# Nanobody variants against Leptospira NosL

The target was the accessory protein NosL from Leptospira. The nanobody (VHH) site covered a helix, neighbouring strands and nearby loops.

Target sequence: MWFKNFKLFLLFFTVVFYNCGEVKPETLSVGEMKCSHCSMSIVDMRFHTQLITYKGKRYHFDAIECSDQFTKQNQIKAKQIWMTNYLNTNEFLSKEKAIVVQSKKIRSPMGGGFAAFKNHEDAFPFQN

Starting nanobody: QLQLQESGPGLVKPSETLSLTCTVSGGSIGGTFNYWGWIRQPPGKGLEWIGDILPSGSANYNPSLENRVTISVDTSKNQFSLKLSSVTAADTAVYYCARQPGLSVDPLDFDVRGQGTLVTVSS

The predicted pose of the binder on its target:
Amino acid sequence: MWFKNFKLFLLFFTVVFYNCGEVKPETLSVGEMKCSHCSMSIVDMRFHTQLITYKGKRYHFDAIECSDQFTKQNQIKAKQIWMTNYLNTNEFLSKEKAIVVQSKKIRSPMGGGFAAFKNHEDAFPFQN
Amino acid sequence: QLQLQESGPGLVKPSETLSLTCTVSGGSIGGTFNYWGWIRQPPGKGLEWIGDILPSGSANYNPSLENRVTISVDTSKNQFSLKLSSVTAADTAVYYCARQPGLSVDPLDFDVRGQGTLVTVSS
């Protein structure tokens, strides 16, 4: 009686889980929420930024730098950060994919001039 | 390649203001999402974060120093500065300017740093 050696073909099934455990961004209506850092109403959605913690708590911000300062001041580790595409407010960009620039050409709510873009080509007109 | 260089007096009298400038070359302070910071290392001790500043002028300070520290940025000169008032011998340290990427979770997470400059507080 031959034992069929089941080869390690079952180990060959590698399921690549892209974005497994990714928490989806939420769309806000204008003025629906206040920034968790500066307490201003979130009205210019081109700068809307949201942060999700490993415990599932979601925070919303009126500017990119507000999210970063919030995490520093509160010692929060973010699981996910979503920034709005400056050129398309229906699109959210992950912090790993976004191109963030600072420009005097960008009139942002906090005056910092920080905005996120989908790619370098879209960002280029704002980089001097 | 990006380079940071500290400049300023190496000797400061007690009760006076320590003033340092960091000059950035090979890149720009303005235009990117980075924090521009100051750290120090007292003799025989670990690194201490002093504070940092965004190109917008928004600054963050170590709570233990915030009553004595001011950090400023001049993007047109590609420089940022440290002023530490009312110094004592305890402020003797090697001072470094440094860059920290935006969206970092650690105040000591710097990717580029200057050579450092020794500042001695002594009569």
């Amino acid at each position: 009686m031959w034992f069929k050696n089941f080869k390690l073909f079952l180990l060959f099934f590698t399921v690549v889980f892209y974005n497994c455990g990714e928490v989806k961004p939420e769309t806000l209506s204008v003025g629906e929420m206040k920034c968790s850092h500066c307490s201003m109403s979130i009205v210019d959605m081109r700068f809307h930024t949201q942060l999700i913690t490993y415990k599932g708590k979601r925070y919303h911000f009126d500017a990119i730098e507000c999210s970063d300062q919030f995490t520093k001041q509160n010692q929060i580790k973010a699981k996910q950060i979503w920034m709005t595409n400056y050129l398309n407010t229906n699109e959210f960009l992950s912090k790993e994919k976004a191109i963030v620039v600072q420009s005097k050409k960008i009139r942002s709510p906090m005056g910092g001039g920080f905005a996120a873009f989908k790619n370098h080509e879209d960002a280029f007109p704002f980089q001097n | 390649q990006l380079q940071l260089q500290e400049s300023g007096p190496g000797l400061v009298k007690p009760s006076e203001t320590l003033s340092l400038t960091c000059t950035v070359s090979g890149g720009s302070i303005g235009g990117t999402f980075n924090y521009w910071g100051w750290i120090r290392q007292p003799p025989g001790k670990g690194l201490e974060w002093i504070g940092d500043i965004l190109p917008s002028g928004s600054a963050n300070y170590n709570p233990s120093l915030e009553n004595r520290v001011t950090i400023s940025v001049d993007t047109s000169k590609n420089q940022f500065s440290l002023k530490l008032s009312s110094v004592t011998a305890a402020d003797t340290a090697v001072y470094y300017c440094a860059r920290q990427p935006g969206l970092s979770v650690d105040p000591l997470d710097f990717d580029v740093r200057g050579q450092g400059t020794l500042v001695t507080v002594s009569s």

All structures and outcomes here were predicted by computer, and none was checked in the laboratory. Numbering runs sequentially along each chain, not by an antibody scheme, and all changes were in the binder.

## Ser56Asn

Ser56 in CDR2 rested against target Gly112. With asparagine there, predicted affinity fell. The variant could not be placed reliably on NosL, perhaps because the target loop left little room for a larger side chain.

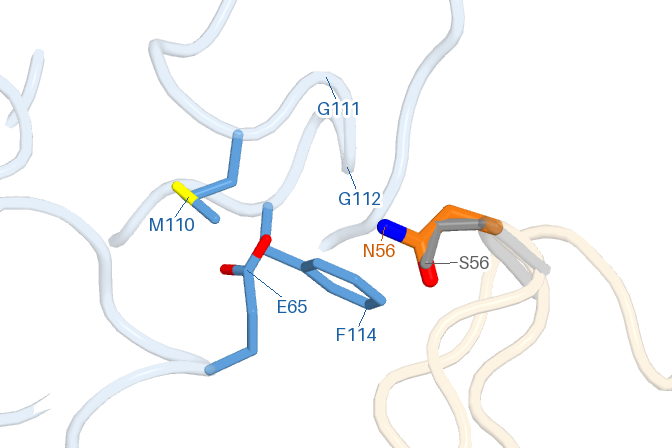
Ser56Asn, with the old side chain gray, the new one orange and target residues, including Gly112 and Phe114, blue. Only one of the repeated predictions is pictured each time, with dashes for its possible hydrogen bonds; a bond that most other predictions lack is treated as absent in the text.

## Gly31Gln

Gly31 in CDR1 hydrogen-bonded through its backbone to target Gln102. The glutamine variant was expected to be a much weaker binder, and its position on the target was uncertain. Glycine allows backbone angles that other residues resist, which this pairing may have needed.

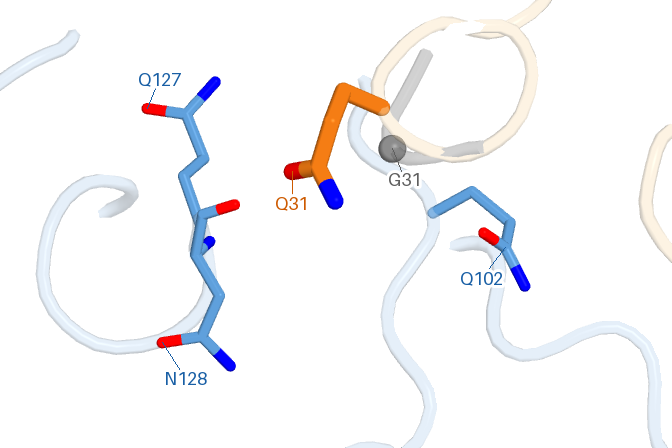
Gly31Gln, overlaid on the earlier design's pose, near target Gln102, Gln127 and Asn128.

## Tyr35His

Tyr35 in CDR1 hydrogen-bonded to target Asp68 and lay against both it and Lys72 on the helix. Histidine raised predicted affinity sharply, making this the best design so far.

His35 kept the same contacts. Binder Asn60 now met target Lys72, and binder Leu103 settled against target Ser67 and Asp68, while binder Phe33 left target Glu65. The smaller ring may have let the nanobody sit better on the helix while preserving the hydrogen bond.

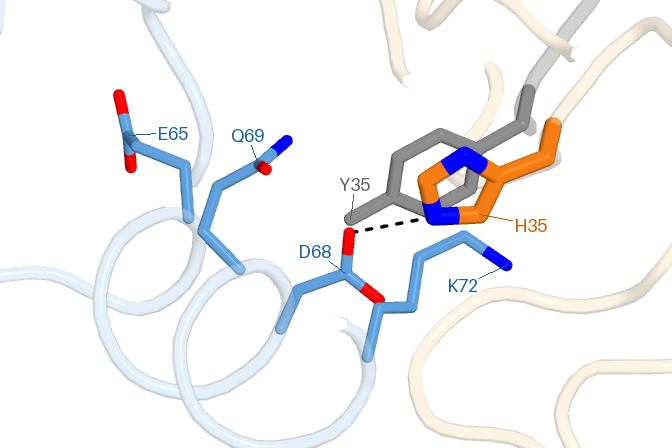
Tyr35His beside target Glu65, Asp68, Gln69 and Lys72.

## His35Tyr/Leu103Phe

His35, on target Asp68 and Lys72, reverted to tyrosine. Phenylalanine replaced Leu103 in CDR3, which touched target Ser67, Asp68, Ile81 and Lys95. Predicted affinity fell below that of the best design so far.

Phe103 reached target Ile64 and Met83 but left Ser67, and binder Asn60 lost target Lys72. Giving up His35 could explain the decline, so the effect of phenylalanine remained unclear.

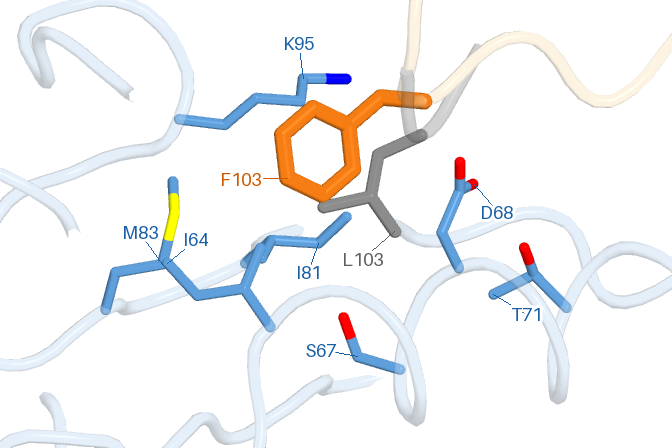
Leu103Phe among target Ile64, Asp68, Ile81, Met83 and Lys95.

## Ser58Leu/Leu103His

Ser58 in CDR2 hydrogen-bonded to target Gln69, while Leu103 lay between the target helix, Ile81 and Lys95. Changing both gave a variant expected to be a weaker binder.

Leu58 still touched Gln69 but had no hydroxyl to bond with it. His103 hydrogen-bonded to target Ser67, and binder Ser104 and Val105 engaged target Lys72 and Thr71, respectively. Either change could have caused the loss.

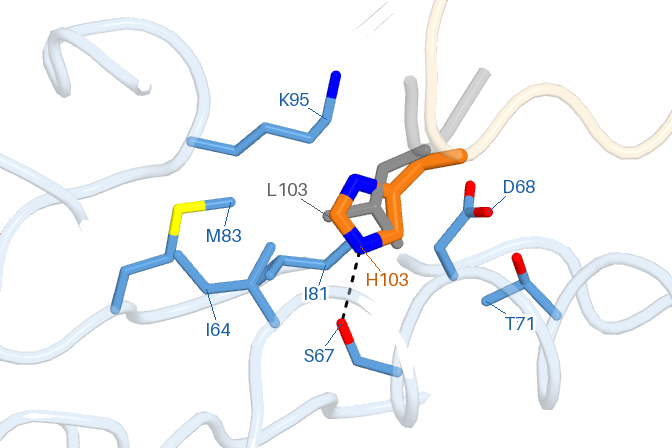
Leu103His in the double variant, near target Ser67, Asp68, Thr71 and Ile81.

## Leu103His

Histidine alone replaced Leu103, the neighbour of target Ser67, Asp68, Ile81 and Lys95. Predicted affinity fell, so this change was unfavorable even with Ser58 intact.

The bond to Ser67 and the contacts of binder Ser104 and Val105 reappeared, while binder Asn60 lost target Lys72. Burying a small polar ring in a partly nonpolar patch may have cost more than the hydrogen bonds repaid.

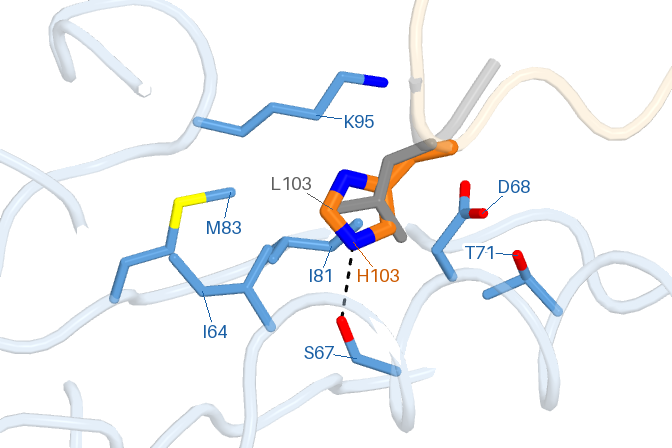
Leu103His alone, with target Ser67, Asp68, Ile81 and Lys95.

## Leu54Tyr

Leu54 in CDR2 leaned on target Phe114. Tyrosine there brought a steep fall in predicted affinity. No dependable arrangement of the complex emerged; the longer, rigid ring and its hydroxyl possibly fitted poorly where leucine had made a compact nonpolar contact.

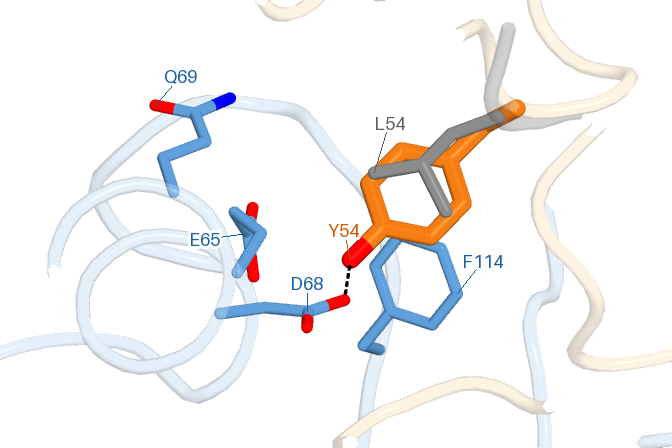
Leu54Tyr near target Glu65, Gln69 and Phe114.

## Gly31Ser/Asn60Asp

Gly31 bonded through its backbone to target Gln102, and Asn60 in CDR2 touched target Lys72. With serine and aspartate in their places, the nanobody was expected to be a weaker binder.

Ser31 retained only the backbone-to-backbone bond. Asp60 scarcely reached Lys72 despite their opposite charges, and binder His35 lost that lysine. A preference for glycine at 31 would fit, although the changes were not separated.

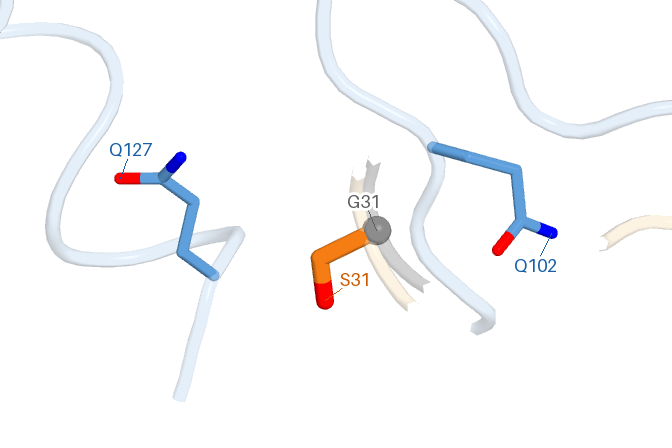
Gly31Ser beside target Gln102 and Gln127.

## Phe33Ile/His35Tyr

Phe33 in CDR1 sat among target Ile64, Asp68, Val100 and Phe114. It became isoleucine, while His35, on target Asp68 and Lys72, returned to tyrosine. Predicted affinity fell sharply.

The modelled complex was too uncertain to interpret. Branched isoleucine may have failed to bridge helix and strands as the flat ring had, but the loss of His35 probably contributed too.

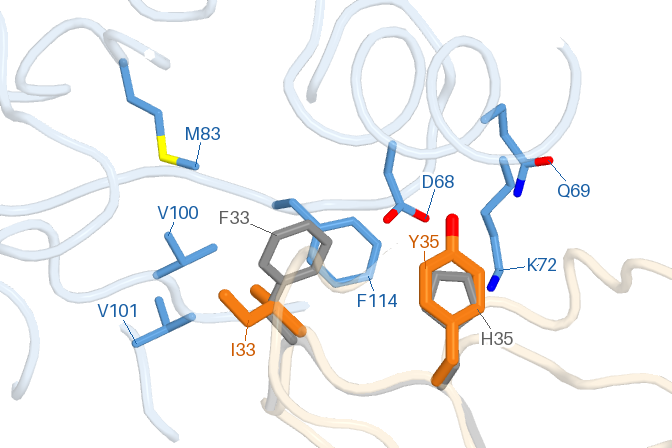
Phe33Ile/His35Tyr, superimposed on the earlier design's pose, with target Asp68, Lys72, Val100 and Phe114.

## Ser56Gly/Leu103Trp

Glycine replaced Ser56, next to target Gly112, and tryptophan replaced Leu103, on target Ser67, Asp68, Ile81 and Lys95. This variant was expected to be a stronger binder, and both changes joined His35 in the best design so far.

Trp103 spread across target Ile64, Asp68, Ile81, Met83 and Lys95 and hydrogen-bonded to Ser67. Gly56 only grazed the target, but binder Pro55 gained a backbone bond to target Gln102. Binder Ser104 and Val105 engaged target Lys72 and Thr71, while binder Asn60 left Lys72. Tryptophan plausibly combined the hydrogen bonding of histidine with a broader nonpolar face, though glycine may also have helped by letting CDR2 settle.

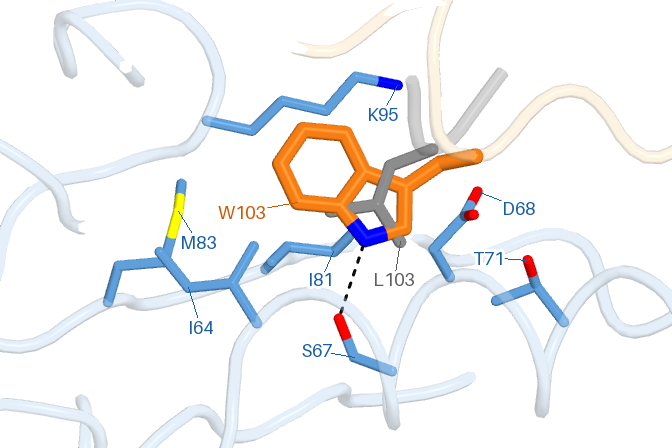
Leu103Trp among target Ile64, Ser67, Asp68, Ile81, Met83 and Lys95.

## His35Tyr/Gly56Leu

His35 contacted target Asp68 and Lys72, while Gly56 brushed target Gln102 and Gly112. When they became tyrosine and leucine, predicted affinity fell.

Tyr35 kept the helix contacts. Leu56 made a backbone bond to target Gln102 and lay along target Gln102, Ser103 and Lys104. Binder Gly31 and Pro55 lost their bonds to Gln102, with Gly31 turning to target Gln127. That rearrangement, the reversion at 35 or both may have been responsible.

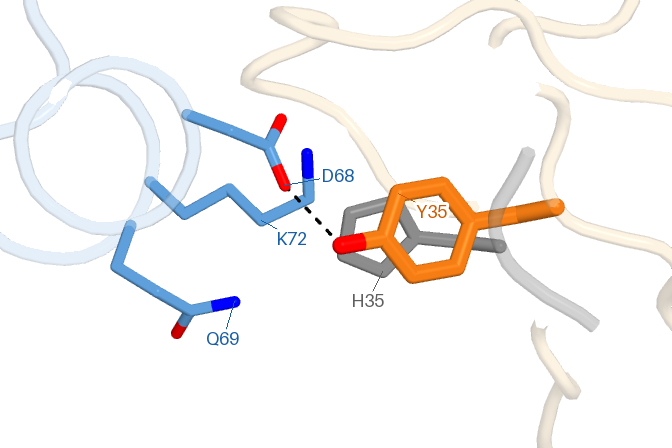
His35Tyr beside target Asp68, Gln69 and Lys72.

## Gln100Tyr

Gln100 in CDR3 hydrogen-bonded to target Lys72. Tyrosine left predicted affinity essentially unchanged and was not carried forward. Tyr100 found no lasting contact, and binder Trp103 lost target Ile64, suggesting that the glutamine's bond contributed little.

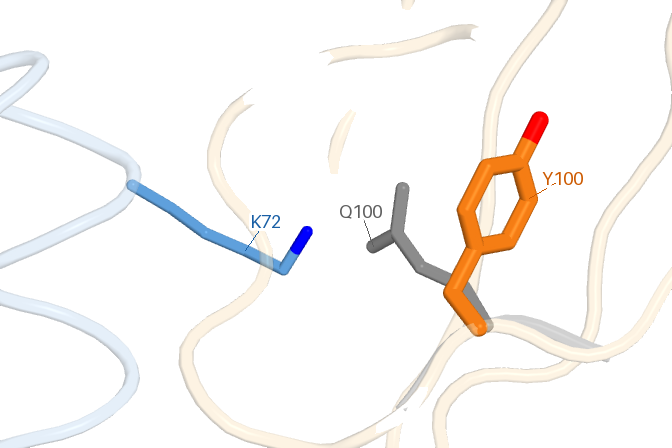
Gln100Tyr near target Lys72.

## Asn60Tyr/Gly102Tyr

In the best design so far, Asn60 hydrogen-bonded to target Gln69, and Gly102 in CDR3 lightly touched target Asp68. Tyrosine at both positions was expected to make a far weaker binder.

No trustworthy placement was found. A bulky ring at 102 might have distorted the loop carrying Trp103, but the changes could not be judged separately.

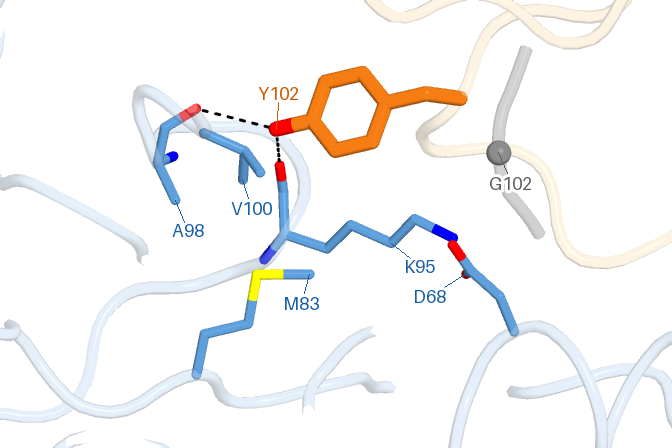
Gly102Tyr near target Asp68, Met83, Lys95 and Val100.

## Gly56Lys/Trp103Tyr

Lysine replaced Gly56, at the edge of target Gln102 and Gly112. Tyrosine replaced Trp103, which bonded to target Ser67 and covered the patch around Ile81 and Met83. A large fall in predicted affinity followed.

The new contacts could not be established. Crowding at 56 and poorer nonpolar coverage at 103 were both plausible causes.

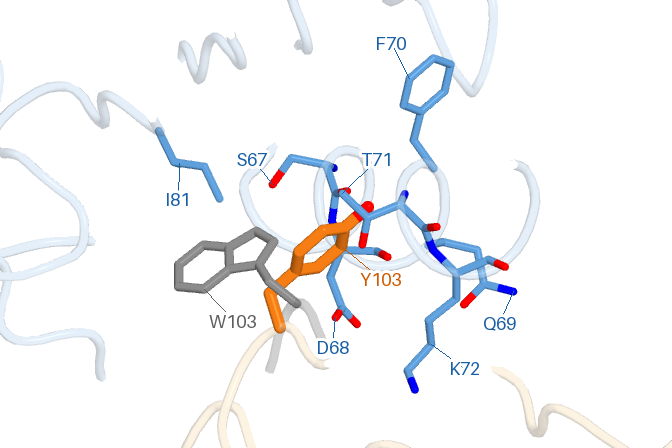
Trp103Tyr, laid onto the earlier design's pose, with target Ser67, Asp68, Thr71 and Ile81.

## Pro55Ala/Asn60Tyr

The backbone of Pro55 bonded to target Gln102, and Asn60 bonded to target Gln69. With alanine and tyrosine there, predicted affinity held about level, and neither change was kept.

Ala55 touched target Gln102 and Phe114, Tyr60 preserved the bond to Gln69, and binder Gly30 took over backbone pairing from Gly31. These substitute contacts may have offset the losses. The tolerance of Tyr60 here also pointed to Gly102Tyr as the likelier problem in Asn60Tyr/Gly102Tyr.

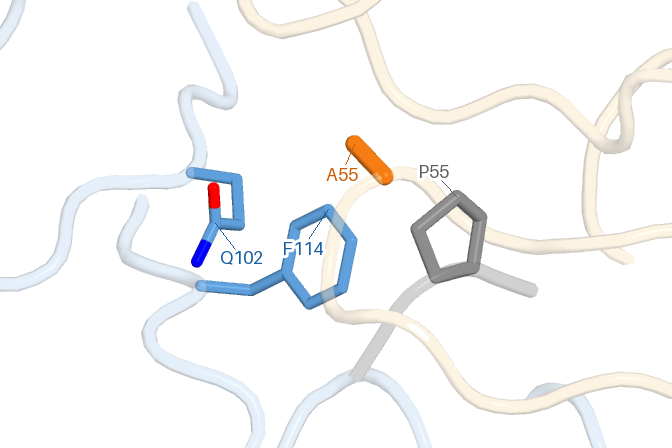
Pro55Ala beside target Gln102 and Phe114.

## Tyr35His/Ser56Gly/Leu103Trp

The best design overall carried these three changes and was expected to be a much stronger binder than the starting nanobody. Its interface was modelled with confidence.

Final sequence: QLQLQESGPGLVKPSETLSLTCTVSGGSIGGTFNHWGWIRQPPGKGLEWIGDILPGGSANYNPSLENRVTISVDTSKNQFSLKLSSVTAADTAVYYCARQPGWSVDPLDFDVRGQGTLVTVSS

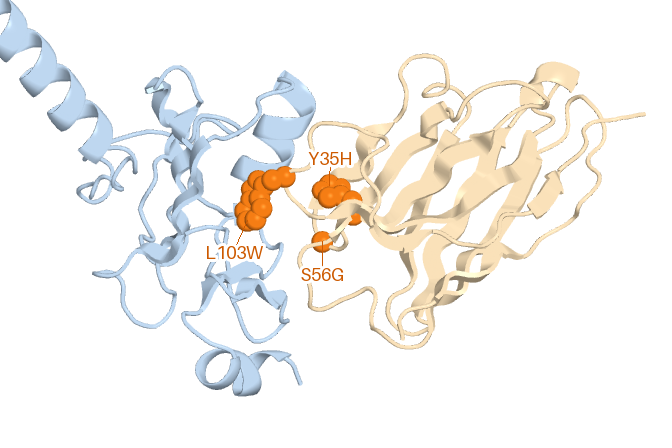
The final complex, with NosL pale blue, the nanobody pale orange and side chains that differ from the start as orange spheres.

The predictions favored an interface carried by binder positions 33, 35 and 103. Phenylalanine at 33 bridged the target helix and strands, and a compact, hydrogen-bonding histidine at 35 met target Asp68; this was the only gain traced to a single change. Tryptophan at 103, introduced together with glycine at 56, covered target Ile64, Ile81 and Met83 while bonding to Ser67. Around this core, the predictions favored glycine at 31 for backbone pairing with target Gln102 and leucine at 54 against target Phe114.

Binder positions 55, 60 and 100 appeared more tolerant. The clearest changes to avoid were glutamine at 31, tyrosine at 35 or 54, asparagine at 56 and histidine at 103. Paired changes also cast doubt on bulky side chains at 56 and 102 and on removing the aromatic ring at 33.